Engineer: The target is a YokE-like PH domain-containing protein from Phycisphaera mikurensis: MGGQPPEGEEILAGFDEAFPLLCFTATRMLLGRRRGLFFPSCDVTSVHYREVAGFETLERGGVGRLPLLVVRDTGGVEHDVMPGGRAHLHAAAACLTLGVESTT

The starting binder is a nanobody, numbered sequentially along its chain: QVQLVESGGGSVQAGGSLRLSCAASGSGFIFIGFGWFRQAPGKEREGVAALIVAIGEPYYANSVKGRFTVSLDNAKNTVYLQMNSLKPEDTALYYCAAVVVPDDDDDVISVSRYWGQGTQVTVSA

The predicted pose of the binder on its target:
């Protein structure tokens, strides 16, 4: 699990090997970036599924040719995430796809 | 292309059970996730249950936890939704969704999502 979830919100899927740390809830994707050695120096970014404009999955697009997930939000910001290995990339893509569809 | 064929919908009395099926077919793709969604008249579509193949643990909407069970038969590429203890508020058009990637090693992975046409579930008081 990455950073602390928002009040009352359950983490449905967590990606402990992701950089930044990656979690999915019923309504949003959460990205946690550690600053320093320990919590509470963790920065958390939130992208609600309704704010997702699209995403791309690149098998070798990350640092060291690791898998990369690029999420574009409706504000024009791109969020780059290395979820882990290929299986983690697939799992993250499925979570995001199904999450986005749940908020028609 | 991928095709999803849903079945198992119908009318039941409150407290009854139904089992929905969604048979997925298509060559050249790997199925990476499945979901069940529903839309009642006058309401937004909502997610009911999901199964991410690599994780294997299903996820459920709070309104159906303990009553509904999603499962996958990998050999048949068929996802099921067992619905027990049905309530009138479960009345909706139910859709399955499948998330796939091509079975290749291209650097750019095309993630695609397919819907079934939906199957009606009606629960009488």
């Amino acid at each position: 699990m990455g950073g602390q979830p928002p009040e009352g919100e359950e983490i449905l899927a967590g990606f402990d090997e992701a950089f930044p740390l990656l979690c999915f809830t019923a309504t949003r994707m959460l990205l946690g970036r550690r600053r320093g050695l320990f919590f509470p120096s963790c920065d958390v970014t939130s992208v609600h599924y309704r704010e997702v404009a699209g995403f791309e999955t690149l098998e070798r697009g990350g640092v060291g040719r690791l898998p990369l997930l690029v999420v574009r939000d409706t504000g024009g910001v791109e969020h780059d995430v290395m979820p882990g290995g290929r299986a983690h990339l697939h799992a993250a893509a499925a979570c995001l796809t199904l999450g986005v569809e749940s908020t028609t | 292309q991928v095709q999803l064929v849903e079945s198992g919908g119908g009318s039941v009395q409150a407290g009854g059970s139904l089992r929905l099926s969604c048979a997925a077919s298509g060559s050249g793709f790997i199925f990476i996730g499945f979901g069940w969604f529903r839309q009642a008249p006058g309401k937004e579509r909502e997610g009911v249950a999901a199964l991410i193949v690599a994780i294997g643990e299903p996820y459920y909407a709070n309104s159906v936890k303990g009553r509904f069970t999603v499962s996958l038969d990998n050999a048949k590429n068929t996802v099921y939704l067992q619905m027990n203890s049905l309530k009138p508020e479960d009345t909706a058009l139910y859709y399955c969704a499948a998330v796939v990637v091509p079975d290749d090693d291209d650097d750019v992975i095309s993630v695609s999502r397919y819907w079934g046409q939906g199957t009606q579930v009606t629960v009488s008081a």

What is the site like?

Analyst: Every structure and binding outcome here is computed, not measured. A target helix presents His90, Ala91, Ala94, Cys95 and Leu98, a largely nonpolar face covered by the binder's Ile32, Phe37, Ile52, Ile55 and Val99. Further along, target Glu101 forms salt bridges with binder Arg45 and Arg113. The binder's CDR3 loop also makes backbone hydrogen bonds to target Thr57 and Glu59, along a neighboring strand and the loop after it.

Engineer: With that design as the incumbent, what does Y59R+V101L do?

Analyst: Computed binding goes down sharply. In the incumbent, CDR2's Tyr59 rests against target Leu12 and CDR3's Val101 grazes target His90. The variant has no reliable placement, so its contacts are unknown, but a charged arginine seems a poor partner for leucine.

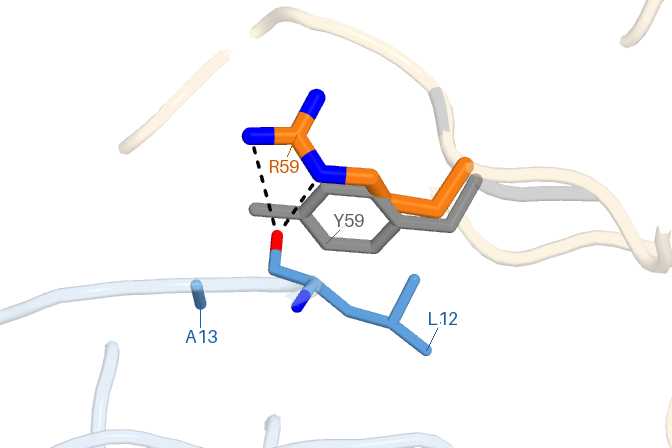
Y59R near target Leu12 and Ala13, with the old side chain gray, the new one orange and target residues blue. Each close-up shows one of several predicted models, with close polar atoms joined by dashes; the text goes by what most predictions agree on, which may be fewer bonds.

Engineer: What about G35S+I52V+A97P+I109L?

Analyst: That is predicted to be very damaging, with no dependable binding mode. Binder Ile52 normally covers target Ala91, Ala94 and Cys95, and valine may fall short. Binder Gly35 and Ala97 border target Leu98, while Ile109 lies along target Thr57 and Glu59. This step alone cannot apportion blame.

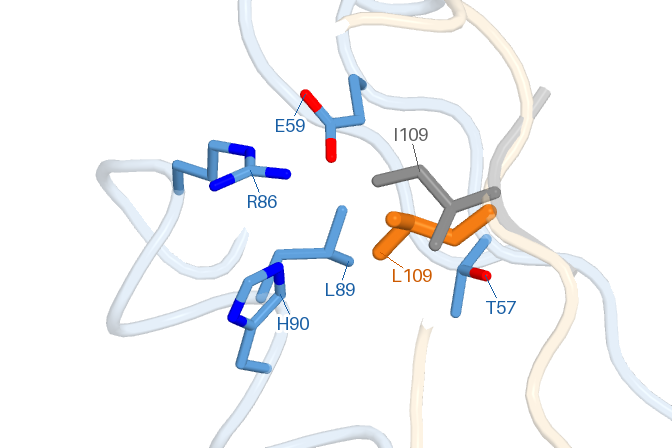
I109L with target Thr57, Glu59 and His90.

Engineer: And G35D+I109T?

Analyst: The predicted effect is strongly negative, and the docking is uncertain. Aspartate in CDR1 would bring a charge beside target Leu98, while threonine offers less nonpolar surface to target Thr57 and Glu59. Either could contribute.

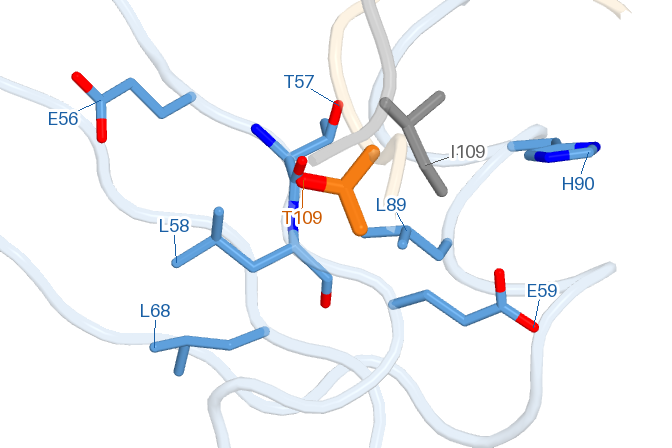
I109T overlaid on the incumbent's pose, near target Thr57 and Glu59.

Engineer: How does I32F+I52P+A97S+D105S fare?

Analyst: It is predicted to be highly deleterious. Both isoleucines sit against the target helix, sharing Ala94. Phenylalanine might crowd that face, and proline might distort CDR2. The serines replace residues only loosely touching target Leu98 and Arg60. Without a trustworthy complex, these explanations remain guesses.

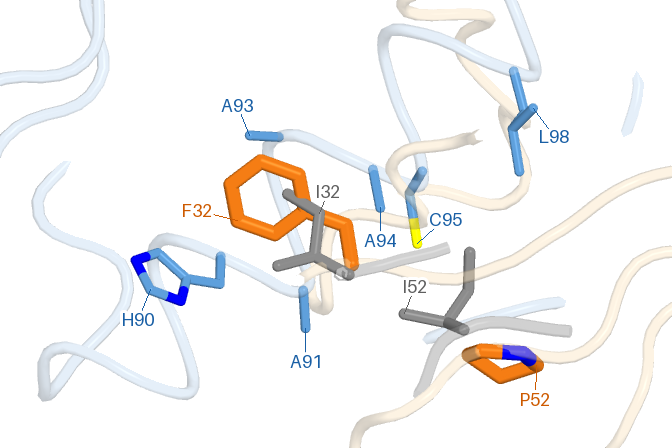
I32F and I52P overlaid on the incumbent's pose, beside target His90, Ala91, Ala94 and Cys95.

Engineer: What happens with Y59I+A97S+D104E+I109Y?

Analyst: Computed binding falls steeply, and no clear arrangement emerges. The binder gives up its ring against target Leu12 and gains a bulky one by target Thr57 and Glu59. Its Ala97 and Asp104 only skim target Leu98 and Arg86, so the larger substitutions are plausible, unproven suspects.

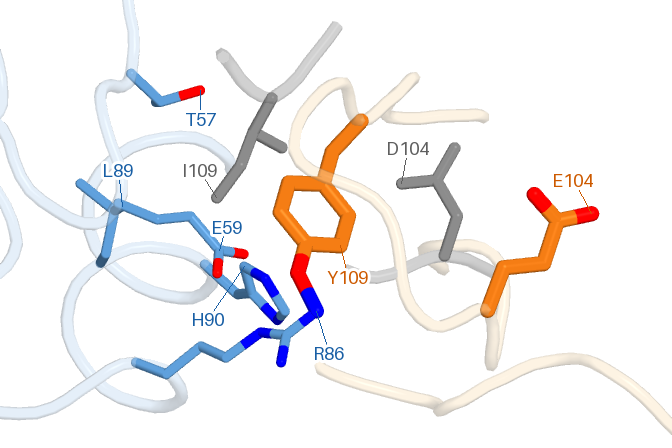
I109Y and D104E with target Thr57, Glu59 and Arg86.

Engineer: Take A50G+I52N.

Analyst: The pair is predicted to be severely damaging, leaving the fit unresolved. Asparagine puts a polar amide where binder Ile52 covers target Ala91, Ala94 and Cys95, and glycine removes a methyl near target Leu98. Both plausibly erode the nonpolar contact.

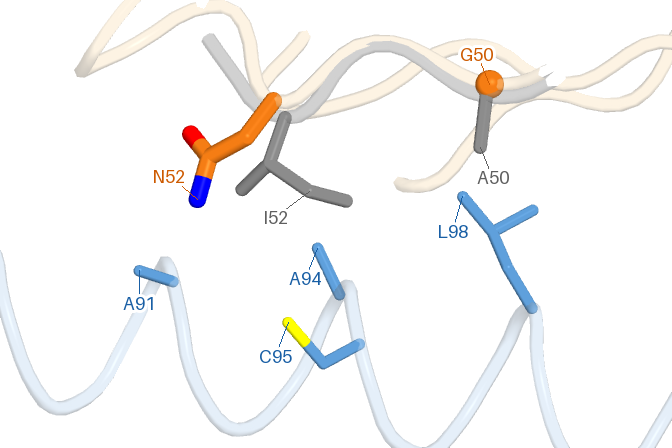
I52N and A50G overlaid on the incumbent's pose, by target Ala91, Ala94, Cys95 and Leu98.

Engineer: What comes of Y59R+D104S+D107N+V108P?

Analyst: A large drop in computed binding, with no credible pose. Arginine again replaces the ring by target Leu12. Asparagine lacks the charge that binder Asp107 pairs with target Arg60, and proline may bend the backbone where binder Val108 meets target Leu58. D104S alters only a faint contact with target Arg86.

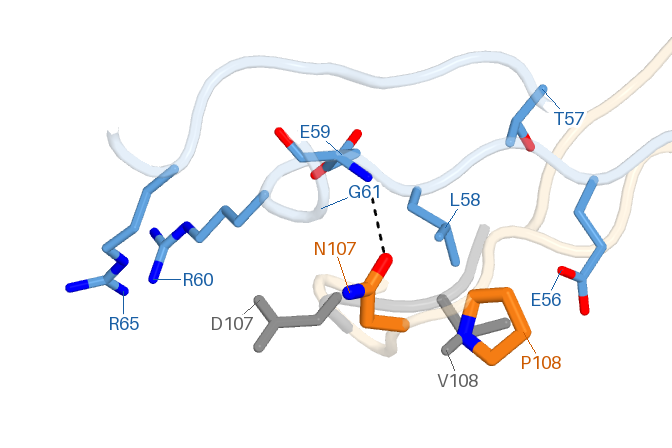
D107N and V108P near target Leu58, Glu59 and Arg60.

Engineer: And G35D+V111A?

Analyst: The predicted effect is heavily negative, and the binder's position is doubtful. Its Val111 nestles among target Phe55, Thr57 and Ala93, where alanine could leave a gap. Aspartate beside target Leu98 is an equally possible cause.

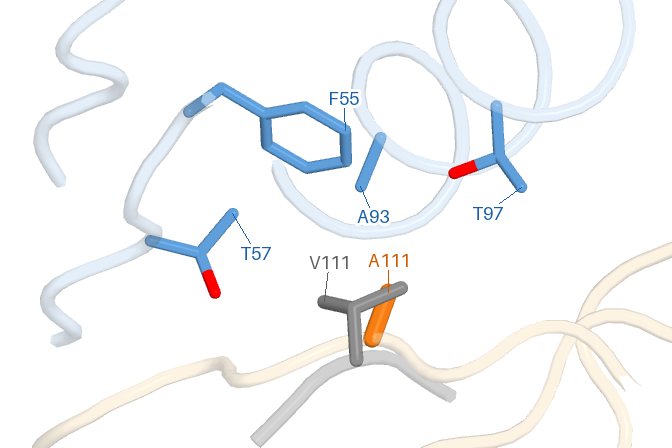
V111A overlaid on the incumbent's pose, among target Phe55, Thr57 and Ala93.

Engineer: How about F34L+Y59W+V101I+I109F?

Analyst: This step is predicted to be strongly deleterious, with no convincing complex. Everything stays hydrophobic, so shape may be the issue. Larger side chains arrive by target Leu12, His90 and Thr57, while binder Phe34, at the edge of target Leu98, shrinks.

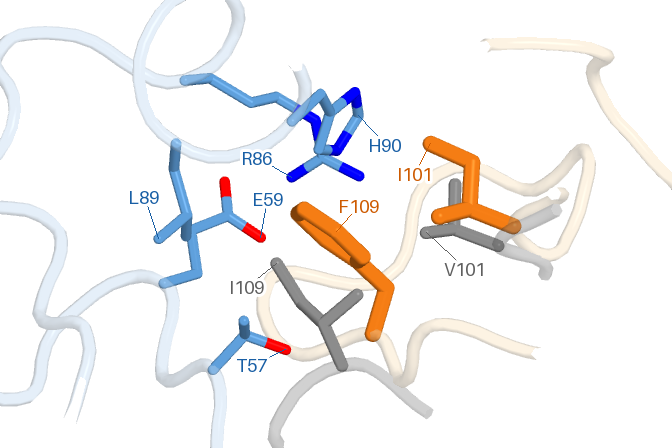
I109F and V101I overlaid on the incumbent's pose, near target Thr57, Glu59 and His90.

Engineer: What does G35S do alone?

Analyst: Computed binding goes far down, and the placement becomes unreliable. Binder Gly35 hardly reaches target Leu98, so direct contacts don't explain it. Perhaps there is no room for a side chain, or the nanobody needs glycine's flexibility there. That would fit the aspartate variants too, and it means their companion mutations, like serine's earlier ones, may be harmless.

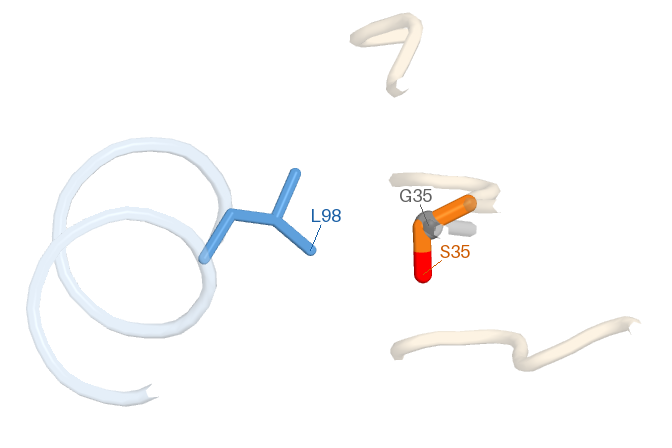
G35S beside target Leu98.

Engineer: What about V108K+R113S?

Analyst: It is predicted to be advantageous and becomes the incumbent. Binder Lys108 keeps valine's contact with target Leu58 and adds a salt bridge to target Glu56, since lysine offers both a hydrocarbon stem and a charged tip. Binder Ser113 loses arginine's bridge to target Glu101 and most contact with Thr97, while binder Arg45 gains a hydrogen bond to target Thr104. The new bridge may drive the gain, but neither mutation is isolated.

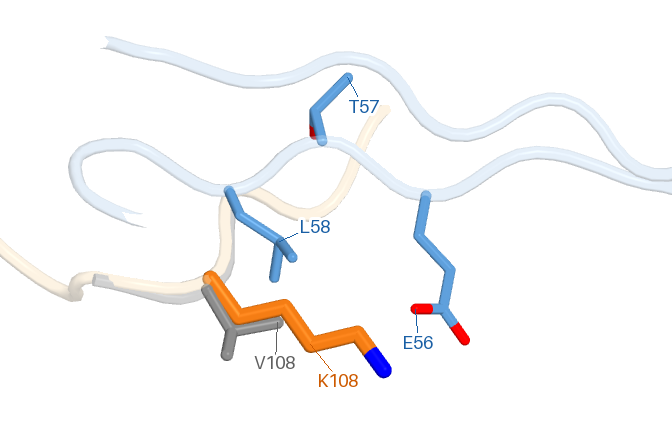
V108K with target Glu56, Thr57 and Leu58.

Engineer: On that incumbent, D106K+D107R?

Analyst: Computed binding goes down, so both aspartates stay. Binder position 106 only brushes target Glu59 either way. Arg107 retains the backbone hydrogen bond to Glu59 but loses the salt bridge with target Arg60. Placing like charges together probably costs something.

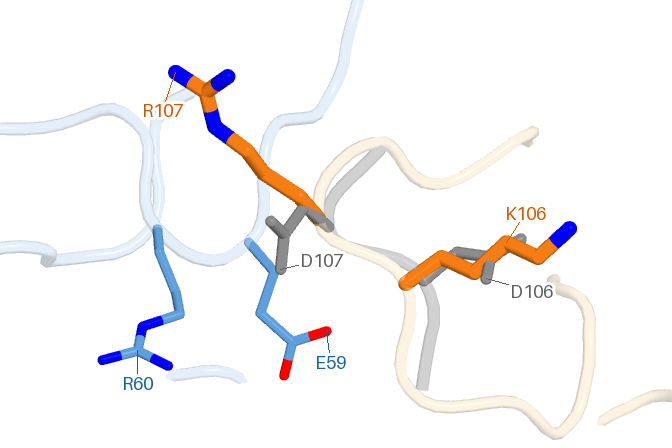
D107R and D106K near target Glu59 and Arg60.

Engineer: And A54Y?

Analyst: That mutation is predicted to be beneficial and is carried forward. In CDR2, Ala54 scarcely reaches target Ala87 and Ala91, whereas tyrosine lies against both and His88 too. The small target alanines apparently leave room for a ring that extends coverage of the helix.

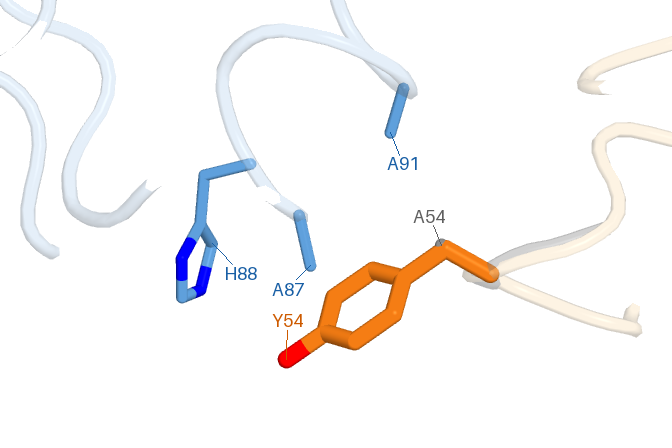
A54Y with target Ala87, His88 and Ala91.

Engineer: What is the result of Y59F+V101I+D106S+I109P?

Analyst: Computed binding goes up, and the whole set joins the incumbent. Binder Phe59 keeps target Leu12 and adds Ala13, suggesting that the hydroxyl is dispensable. Ile101 lies against target His90, as valine does by this stage, and Ser106 remains marginal to target Glu59. Pro109, having no amide hydrogen, loses the backbone-to-backbone bond with target Thr57, but its backbone still accepts a hydrogen bond from that residue and it still touches Glu59. Some packing against target Glu56 and Thr57 disappears. Proline may compensate by stiffening CDR3, though no single mutation can claim the gain.

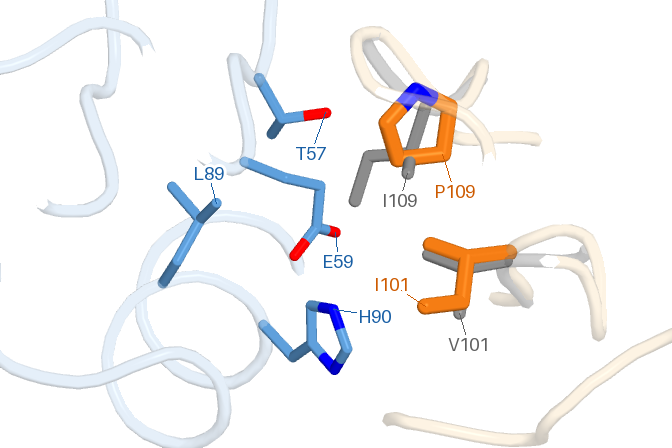
I109P and V101I near target Thr57, Glu59 and His90.

Engineer: How does G33D+G35M+I55L+D104S compare?

Analyst: It is predicted to be very damaging and yields no settled pose. The binder's glycines lie close to target Ala94 and Leu98, and methionine at 35 may repeat serine's problem. That leaves I55L, by target Ala91, and D104S, by target Arg86, impossible to judge.

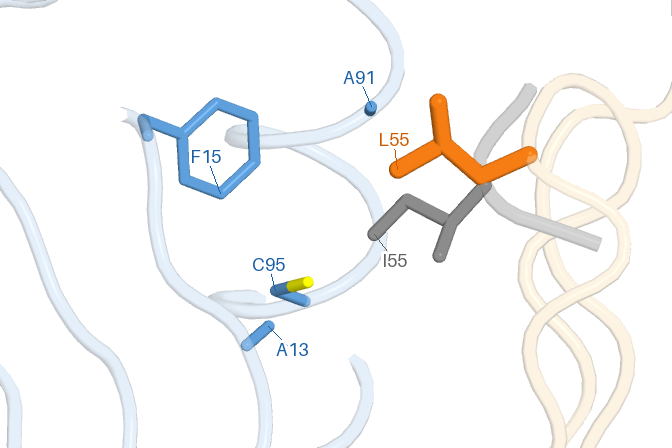
I55L overlaid on the incumbent's pose, near target Phe15, Ala91 and Cys95.

Engineer: And I55Y+I101N+S106N+S113R?

Analyst: The predicted effect is sharply negative, with the docking in doubt. Tyrosine may crowd target Ala91, and asparagine at 101 removes a nonpolar partner for target His90. Position 106 is peripheral. Binder Ser113 by now hydrogen-bonds to target Glu101, although arginine also pairs there in the starting design.

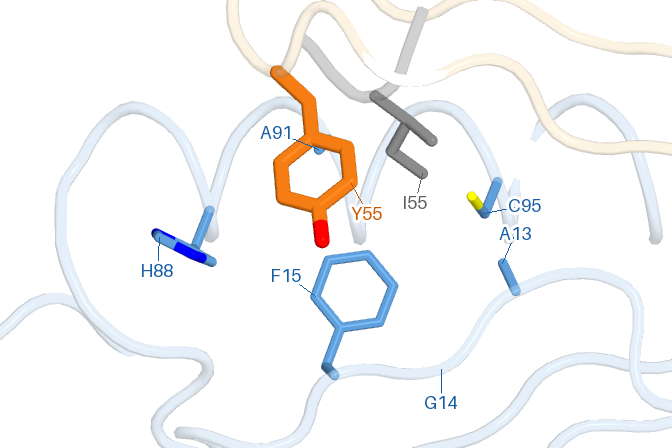
I55Y among target Phe15, His88, Ala91 and Cys95.

Engineer: What does F59R do alone?

Analyst: Computed binding drops a long way. Binder Arg59 still touches target Leu12 and even hydrogen-bonds to its backbone, but loses Ala13. The added bond apparently cannot pay for putting a charge on this nonpolar patch, consistent with the earlier Y59R steps.

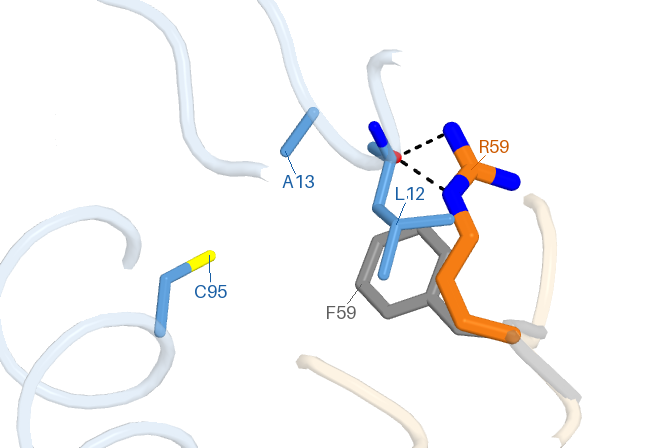
F59R with target Leu12, Ala13 and Cys95.

Engineer: And F34L+F59R?

Analyst: It is predicted to be highly deleterious, this time without a reliable pose. Arginine by target Leu12 and Ala13 could account for the decline, so the effect of trimming binder Phe34 near target Leu98 stays unclear.

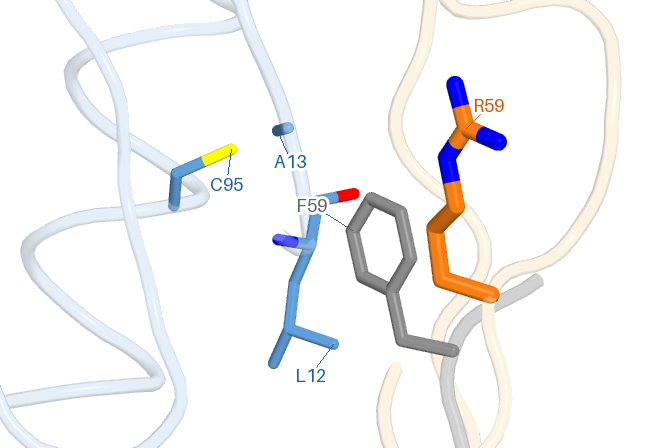
F59R from the paired mutation, near target Leu12, Ala13 and Cys95.

Engineer: Which design comes out best?

Analyst: The one carrying A54Y+Y59F+V101I+D106S+V108K+I109P+R113S. Its predicted binding is far better than the start's, and its interface is modelled with confidence: QVQLVESGGGSVQAGGSLRLSCAASGSGFIFIGFGWFRQAPGKEREGVAALIVYIGEPFYANSVKGRFTVSLDNAKNTVYLQMNSLKPEDTALYYCAAVVIPDDDSDKPSVSSYWGQGTQVTVSA

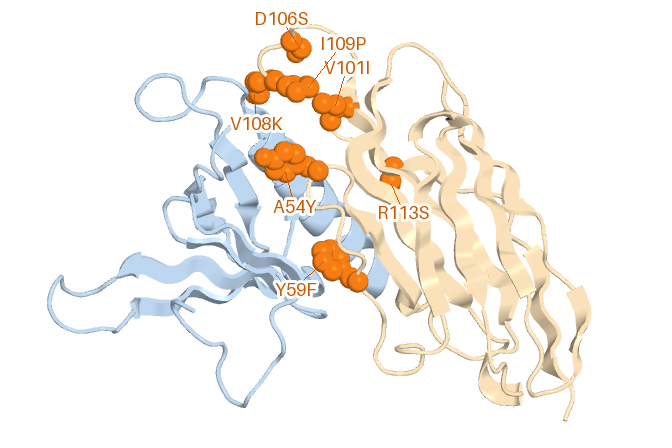
The whole final complex, with the target pale blue, the binder pale orange and side chains that differ from the start as orange spheres.

Engineer: What does this target want from a binder?

Analyst: The predictions favor close nonpolar coverage of its helix, supplied by the binder's Ile32, Phe37, Ile52, Ile55, Val99 and Ile101, with Val111 by target Phe55 and Ala93. They favor tyrosine at binder 54 over target Ala87, His88 and Ala91, and phenylalanine at 59 against target Leu12 and Ala13.

Around that core, the favored design matches target acids with binder bases: Lys108 with Glu56, Arg45 with Glu101, and Lys65 with Glu10. Binder Ser113 and Trp115 also meet target Glu101, and the backbone at 107 and 109 holds target Glu59 and Thr57.

The clearest things to avoid are replacing binder Gly35 and putting arginine at 59. The predictions also disfavor making 106 and 107 both positive near target Arg60. Shrinking or adding polarity to the nonpolar core looks risky too, though that evidence comes only from combined mutations.